# Side-chain edits in a nanobody designed against Nuclear receptor 2C2-associated protein

The starting design was a nanobody of 116 residues, modelled against a surface formed mostly by loops of Nuclear receptor 2C2-associated protein. All structures were computed, and the binding outcomes are predictions drawn from them, not measurements.

Target sequence: MTHSLVCPETVSRVSSVLNRDTRQFGKKHLFDQNEETCWNSDQGPSQWVILEFPQRIRVFQLQIQFQGGFSSRRGHLEGSQGSEALSKIVDFYPEDNNSLQTFPVPAAEVDQLKVTLEDATDFFGRVVIYHLRVLGERV

Starting design: EVQLVESGGGLVQPGRSLTLSCAASGFTIIDYDMGWYRQAPGKQRELVAAIWGGLTGYADSVKGRFTISRDNAKNSIYLQMNSLRPEDTALYYCAAIQPGKKPSYWGQGTQVTVSS

Predicted starting complex, target first:
């Protein structure tokens, strides 16, 4: 069984949280493996999640579970090492449904990732994500 | 019991107008995202108009022609459809959605047919 590289030492940030209610809708729900909780963004033209790993990783897959109606038609993954600027790794195109979706990633060695979600299916630019998983190897 | 009841559909000629109504019972619409969806034969259901926290949004295909509104006192939403076209022919659904966890509610739909 493959597990996400996100761990307690991983620092995460998100673009927004609905009504700034981090307790109910905050970023921690992306990684708590609880089917009843989710990250719920606020409105906006794009939404993002930044992950900073305690050590270098080699990423080969991204998994995202949206709520249908609050998904994204287009996204991209960026990464970097150390103090270098983020550079684009891959584009991905989610489907608007409730399934856990898998997106292949060309192998990339990074210690920081940014997942950007654009063209939300919700008219107000909100996204809802139950699970965000980063698959790969620690280097 | 929770219900959403659509009304106001019918057969109309191109260029004419219709107003759809959706009355909710068993819950208060102010707590929900409210929207109008439509489904034409052989096509996927699509979001047409939505209202949330005083904001409104529309599909590109209906901008400038359709207007969603909400009357909290009557626990209802409306869709004013102007300059109707044959491609607007569909079954129109009212929906109450809350992002995250809470159940979504859907009406049975009201048919709009635009033809000569």
């Amino acid at each position: 069984m493959t597990h996400s590289l996100v761990c307690p030492e991983t620092v995460s940030r998100v673009s927004s949280v609905l009504n700034r209610d981090t307790r109910q809708f905050g970023k921690k729900h992306l990684f708590d493996q609880n089917e009843e909780t989710c990250w719920n963004s606020d409105q906006g033209p794009s939404q993002w999640v930044i992950l900073e790993f305690p050590q270098r990783i080699r990423v080969f897959q991204l998994q995202i579970q949206f709520q249908g109606g609050f998904s994204s038609r287009r996204g991209h993954l960026e990464g970097s090492q150390g103090s270098e600027a983020l550079s684009k790794i891959v584009d991905f195109y989610p489907e608007d449904n409730n399934s856990l979706q898998t997106f292949p990633v060309p192998a990339a060695e990074v210690d920081q990732l940014k997942v950007t979600l654009e063209d939300a299916t919700d008219f107000f630019g909100r996204v809802v994500i139950y699970h965000l998983r980063v698959l790969g190897e620690r280097v | 019991e929770v219900q959403l009841v659509e009304s106001g559909g019918g057969l109309v000629q191109p260029g004419r107008s219709l107003t759809l109504s959706c009355a909710a019972s068993g819950f208060t619409i102010i707590d929900y995202d409210m929207g109008w969806y439509r489904q034409a034969p052989g096509k996927q259901r699509e979001l047409v108009a939505a209202i949330w926290g005083g904001l409104t949004g529309y599909a590109d295909s209906v901008k400038g022609r359709f207007t969603i509104s909400r009357d909290n006192a009557k626990n209802s939403i409306y869709l004013q459809m102007n300059s109707l076209r044959p491609e607007d022919t569909a079954l129109y659904y009212c929906a109450a959605i809350q992002p995250g966890k809470k159940p979504s509610y859907w009406g049975q739909g009201t048919q709009v047919t635009v033809s000569s």

Residues are numbered sequentially along each chain, not by an antibody scheme. The nanobody's second binding loop, CDR2, covered a hydrophobic patch: A50 lay against target F123 and F124, L55 against F124, and W52 among L18, Q43, F124 and R126. Framework residue L47 also met target F123. In CDR1, D33 formed a salt bridge with target R126. In CDR3, I97 and P99 rested on target F70, while G100 made a backbone hydrogen bond to target Q67.

Each trial modified the best design so far, and its edits were carried forward only if predicted binding improved.

## 1. Positions 57, 58 and 101

For G to E at position 57, Y to I at position 58 and K to R at position 101, predicted binding went down. Binder G57 had only grazed target F123 and F124, Y58 had grazed F123, and K101 had no stable partner. The variant could not be placed reliably on the target, so no single edit could be blamed.

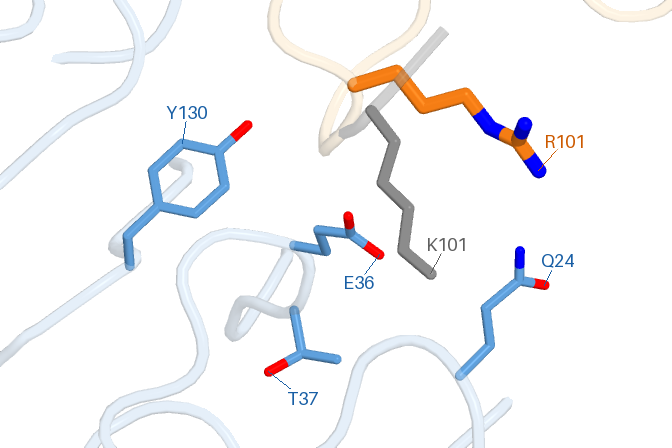
K to R at position 101, with the old side chain in gray, the new one in orange, and target Q24, E36, T37 and Y130 in blue. Each close-up shows one of several predicted models, with close polar atoms joined by dashes; only those that persist from model to model count as bonds in the text.

## 2. Positions 51 and 99

When introduced together, I to W at position 51 and P to Y at position 99 severely impaired predicted binding. Binder I51 had been marginal to target F124, whereas P99 had sat directly on F70. Either large aromatic ring may have disturbed the fit, but no dependable complex emerged to show how.

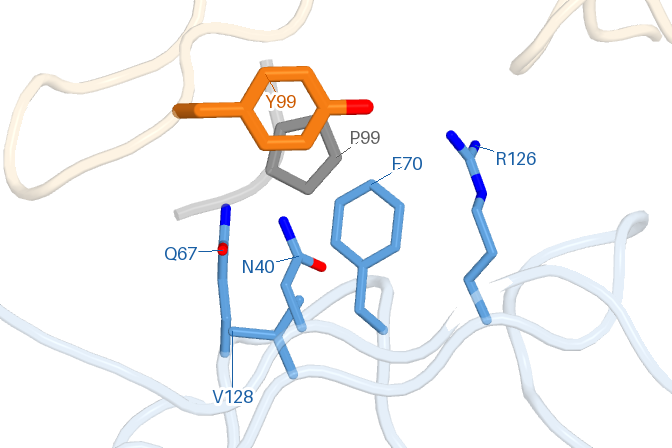
P to Y at position 99, laid onto the earlier design's pose, with target N40, Q67, F70, R126 and V128.

## 3. Position 58

The prediction for Y to E at position 58 was essentially no change, and the edit was not kept. Tyrosine and glutamate each only brushed target F123. That a ring could give way to a carboxylate suggested that this side chain contributed little to the interface.

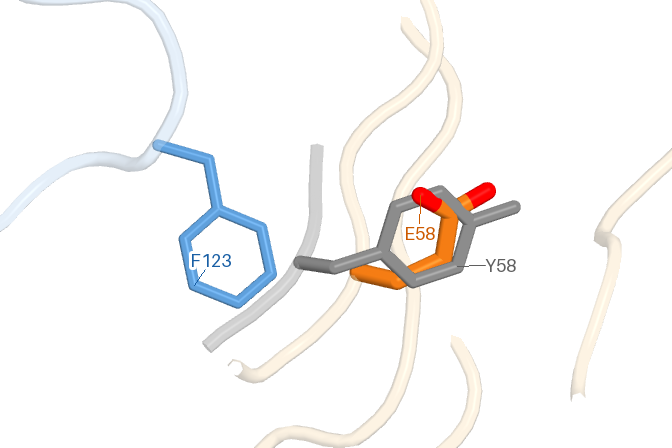
Y to E at position 58, with target F123.

## 4. Positions 57 and 103

With G to Y at position 57 and P to R at position 103, modelled binding fell. Binder G57 had been at the edge of target F123 and F124, and P103 had made no lasting contact. The variant's placement was uncertain, leaving added bulk in CDR2 and added positive charge in CDR3 as possible causes.

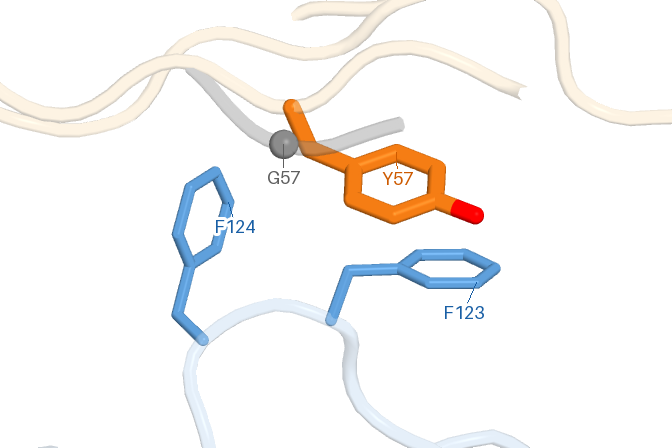
G to Y at position 57, with target F123 and F124.

## 5. Positions 33, 97 and 101

Introducing D to L at position 33, I to Y at position 97 and K to H at position 101 weakened predicted binding. Leucine could not reproduce the salt bridge from binder D33 to target R126, and tyrosine enlarged a side chain that had rested on F70. Binder K101 had no steady contact to lose. Without a trustworthy bound structure, these effects could not be separated.

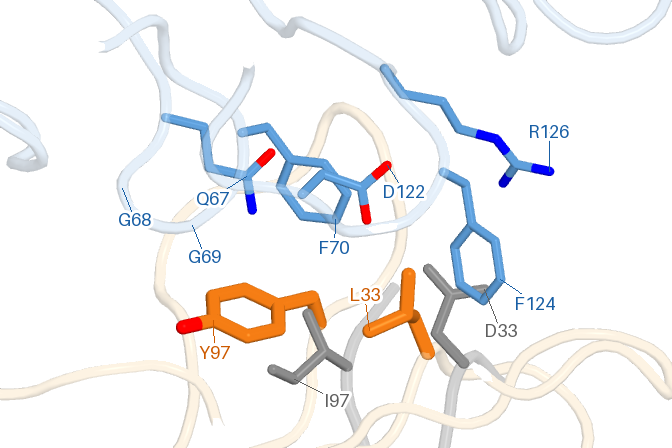
D to L at position 33 and I to Y at position 97, with target residues including F70, D122, F124 and R126.

## 6. Positions 57, 59 and 100

The computed result for G to A at position 57, A to L at position 59 and G to D at position 100 was a large loss. Binder G57 and A59 had been peripheral to the phenylalanine patch, while the G100 backbone had bonded to target Q67. Glycine fits spaces and backbone shapes that other residues cannot, making position 100 a plausible cause, although the variant gave no reliable complex.

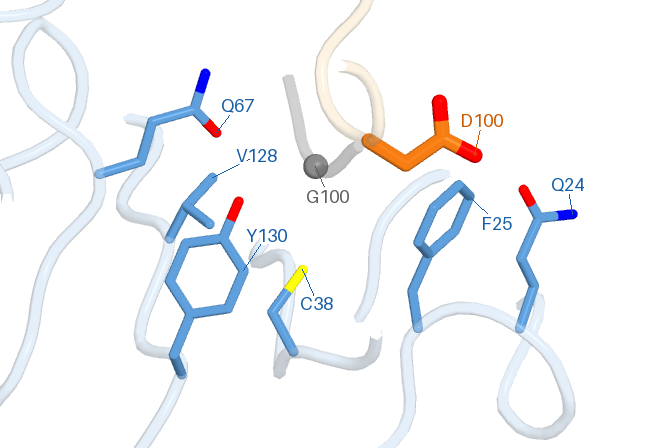
G to D at position 100, laid onto the earlier design's pose, with target residues including C38, Q67, V128 and Y130.

## 7. Positions 99 and 100

For P to L at position 99 with G to Y at position 100, predicted binding dropped sharply. The original pair had joined contact with target F70 to a backbone hydrogen bond with Q67. The bulkier pair found no convincing placement, perhaps because the loop could no longer approach closely. The starting design remained the best design so far.

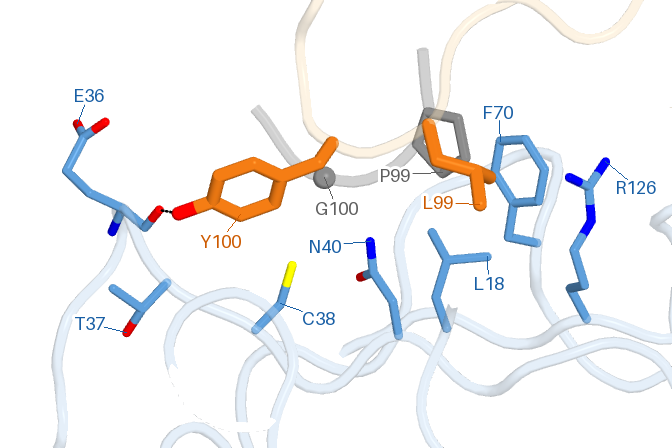
P to L at position 99 and G to Y at position 100, with target residues including C38, N40, F70 and R126.

## 8. Positions 97, 98 and 99

Together, I to L at position 97, Q to R at position 98 and P to A at position 99 improved predicted binding, and all were carried forward. Binder L97 and A99 kept the contact with target F70, and A99 added a backbone hydrogen bond to N40. Where Q98 had hardly reached target Q67, R98 made a backbone hydrogen bond to it, as did the unedited K101. Binder D33 now touched target F70 but also lay near the like-charged D122.

Replacing proline frees a backbone amide and relaxes the chain, so CDR3 may have settled more closely on the target. This trial alone could not apportion the credit.

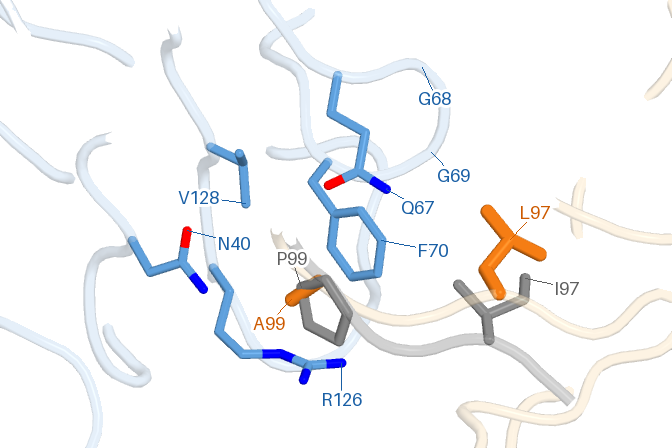
P to A at position 99 and I to L at position 97, with target residues including N40, Q67 and F70.

## 9. Position 101

The prediction for K to V at position 101 was no appreciable change, so lysine stayed. The backbone hydrogen bond to target Q67 gave way to a glancing contact. Apparently neither that bond nor the lysine's charge was essential.

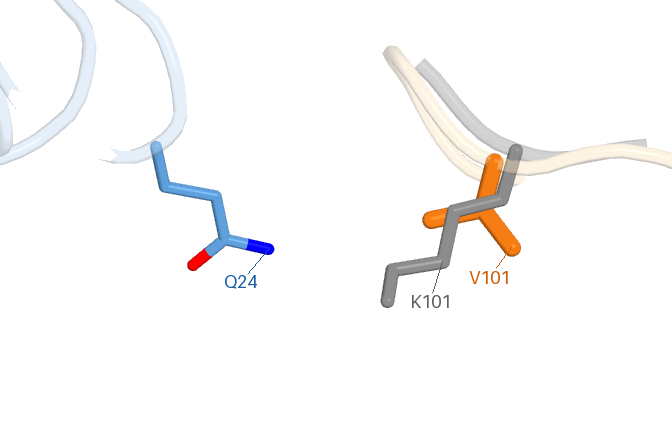
K to V at position 101, with target Q24.

## 10. Positions 97, 98 and 99

With L to V at position 97, R to Q at position 98 and A to P at position 99, computed binding went down. Binder V97 and P99 still met target F70, and proline retained the backbone bond to N40. However, positions 98 and 101 lost their bonds to target Q67, and D33 left F70. A new contact between binder A50 and target F123 did not compensate. Touching F70 thus seemed insufficient, and the fit of the backbone along Q67 probably mattered too.

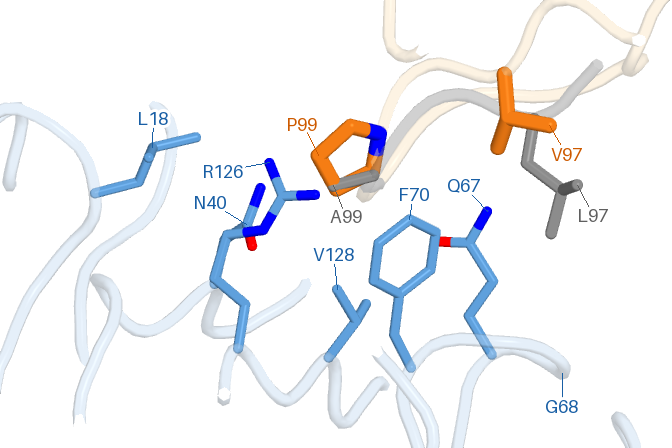
A to P at position 99 and L to V at position 97, with target residues including N40, Q67 and F70.

## 11. Position 100

Introduced alone, G to Y at position 100 greatly impaired predicted binding. Glycine had bonded through its backbone to target Q67, whereas the tyrosine variant could not be positioned with confidence. The loss here belonged to one edit and echoed trials 6 and 7, suggesting that this site needed the small size or flexibility of glycine.

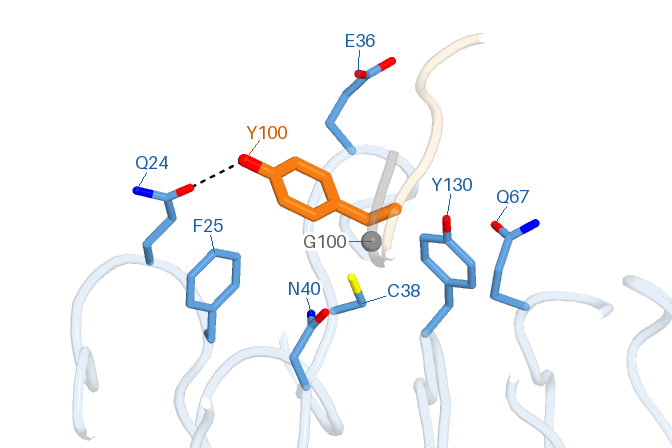
G to Y at position 100, with target residues including C38, N40, Q67 and Y130.

## 12. Position 50

The modelled result for A to Y at position 50 was a loss. Alanine had contacted target F124, and tyrosine reached both F123 and F124. Meanwhile, binder D33 lost its contact with target F70 and its proximity to D122. Although an aromatic ring suits a phenylalanine patch chemically, its bulk may have shifted the neighbouring interface.

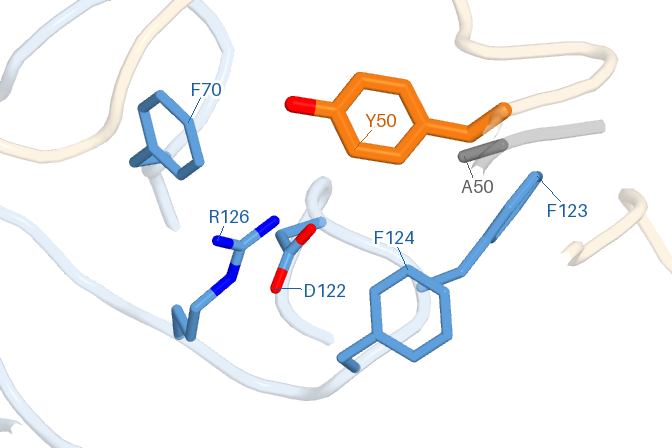
A to Y at position 50, with target F70, D122, F123, F124 and R126.

## 13. Position 103

For P to E at position 103, predicted binding went up, and the edit joined the best design so far. Neither residue contacted the target consistently, so the contacts did not explain the gain. An indirect effect of charge or loop flexibility was possible. Arginine here had accompanied a loss in trial 4, though alongside another edit.

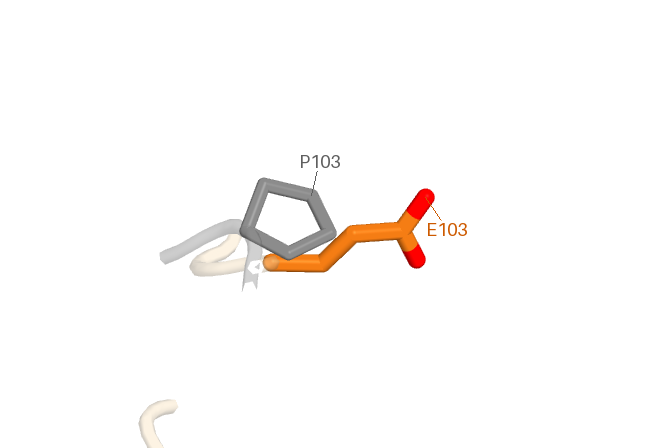
P to E at position 103, with no target residue close enough to be drawn.

## 14. Position 98

On its own, R to Q at position 98 had little effect on predicted binding, and arginine was retained. Both residues made the backbone hydrogen bond to target Q67, which evidently did not require the arginine side chain. By inference, the gain in trial 8 owed more to L97, A99 or both.

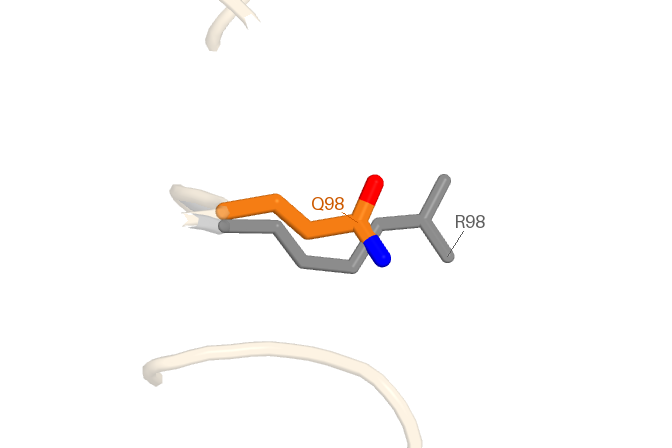
R to Q at position 98, with no target residue near enough to be shown.

## 15. Position 52

The prediction for W to F at position 52 was a loss of binding. Tryptophan had spanned target L18, Q43, F124 and R126, whereas phenylalanine reached only F124 and R126. Aromatic character alone appeared insufficient, with the broader indole ring probably needed to cover this surface.

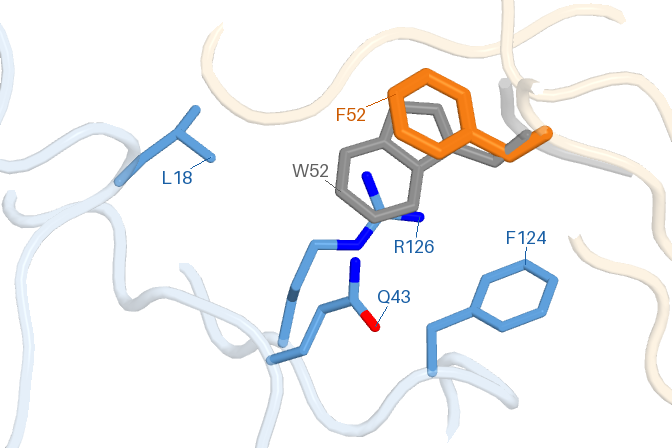
W to F at position 52, with target L18, Q43, F124 and R126.

## 16. Positions 50, 97 and 102

With A to G at position 50, L to I at position 97 and K to R at position 102, modelled binding declined. Binder K102 had only skimmed target Y130, while arginine lay against it and hydrogen-bonded to the E35 backbone. I97 kept the contact with target F70. However, G50 scarcely reached F123 or F124, and binder D33 and W52 lost target F70 and Q43, respectively. Looser central packing may have outweighed the arginine's new contacts.

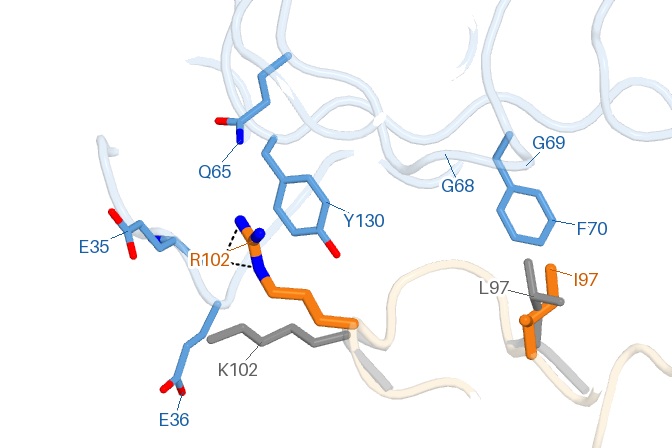
K to R at position 102 and L to I at position 97, with target residues including E35, F70 and Y130.

## 17. Positions 29 and 53

When introduced together, I to F at position 29 and G to I at position 53 improved predicted binding, and both were kept. Neither position engaged the target steadily before or after. Elsewhere, binder K102 gained contact with target N98, and D33 lost contact with F70, which therefore seemed dispensable. The edits may have adjusted the shapes of CDR1 and CDR2, but the contacts offered no direct explanation.

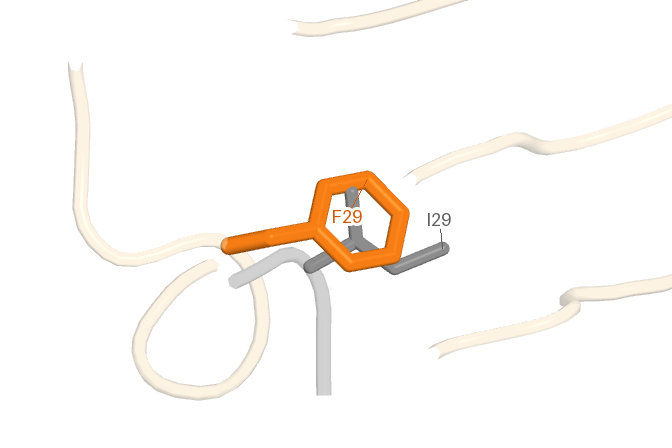
I to F at position 29, with no target residue close enough to be drawn.

## 18. Position 101

The computed result for K to V at position 101 in this newer background was no real change, and the edit was not adopted. Valine preserved the backbone hydrogen bond to target Q67, although binder K102 lost contact with target N98. As in trial 9, the lysine side chain seemed to matter little.

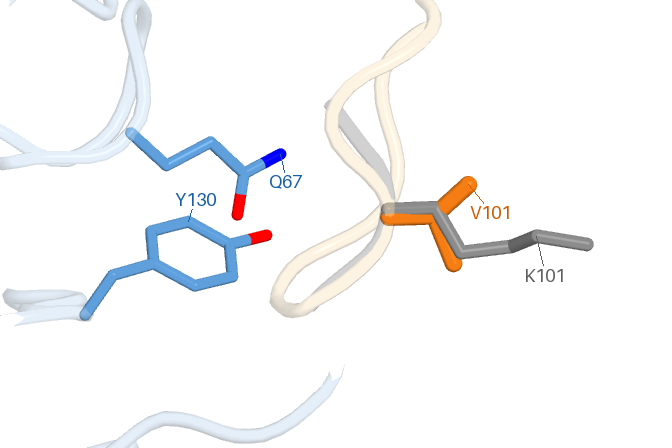
K to V at position 101, with target Q67 and Y130.

## The final design and the target's preferences

The best design overall came from trial 17: EVQLVESGGGLVQPGRSLTLSCAASGFTFIDYDMGWYRQAPGKQRELVAAIWIGLTGYADSVKGRFTISRDNAKNSIYLQMNSLRPEDTALYYCAALRAGKKESYWGQGTQVTVSS

It differed from the start by F29, I53, L97, R98, A99 and E103. Its predicted binding was far better, and its interface was modelled with confidence.

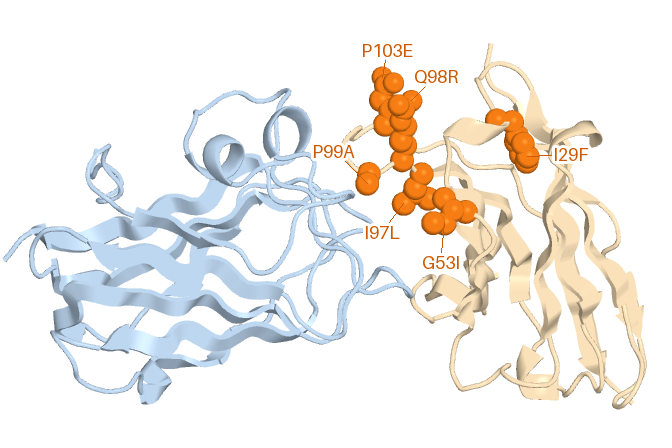
The whole final complex, with the target in pale blue, the binder in pale orange and the side chains that differ from the start as orange spheres.

The predictions favored a binder that covered the target's phenylalanines and laid its CDR3 backbone along Q67. Binder L47, A50 and L55 supplied aliphatic surface for target F123 and F124, while W52 provided a broad ring extending to L18 and Q43. The acidic D33 paired with target R126, though it was never edited alone. In CDR3, the preferred combination was leucine at 97 and alanine at 99 against target F70, followed by glycine at 100, whose backbone bonded to Q67 and Y130 in the final model. Binder K102 lay against target N98 and Y130.

Positions 58, 98 and 101 tolerated the single substitutions tried. Glutamate at 103 and the pairing of F29 with I53 were favored without steady target contact. The predictions argued against a smaller ring at 52, a bulky ring at 50 and, most strongly, replacing the glycine at 100.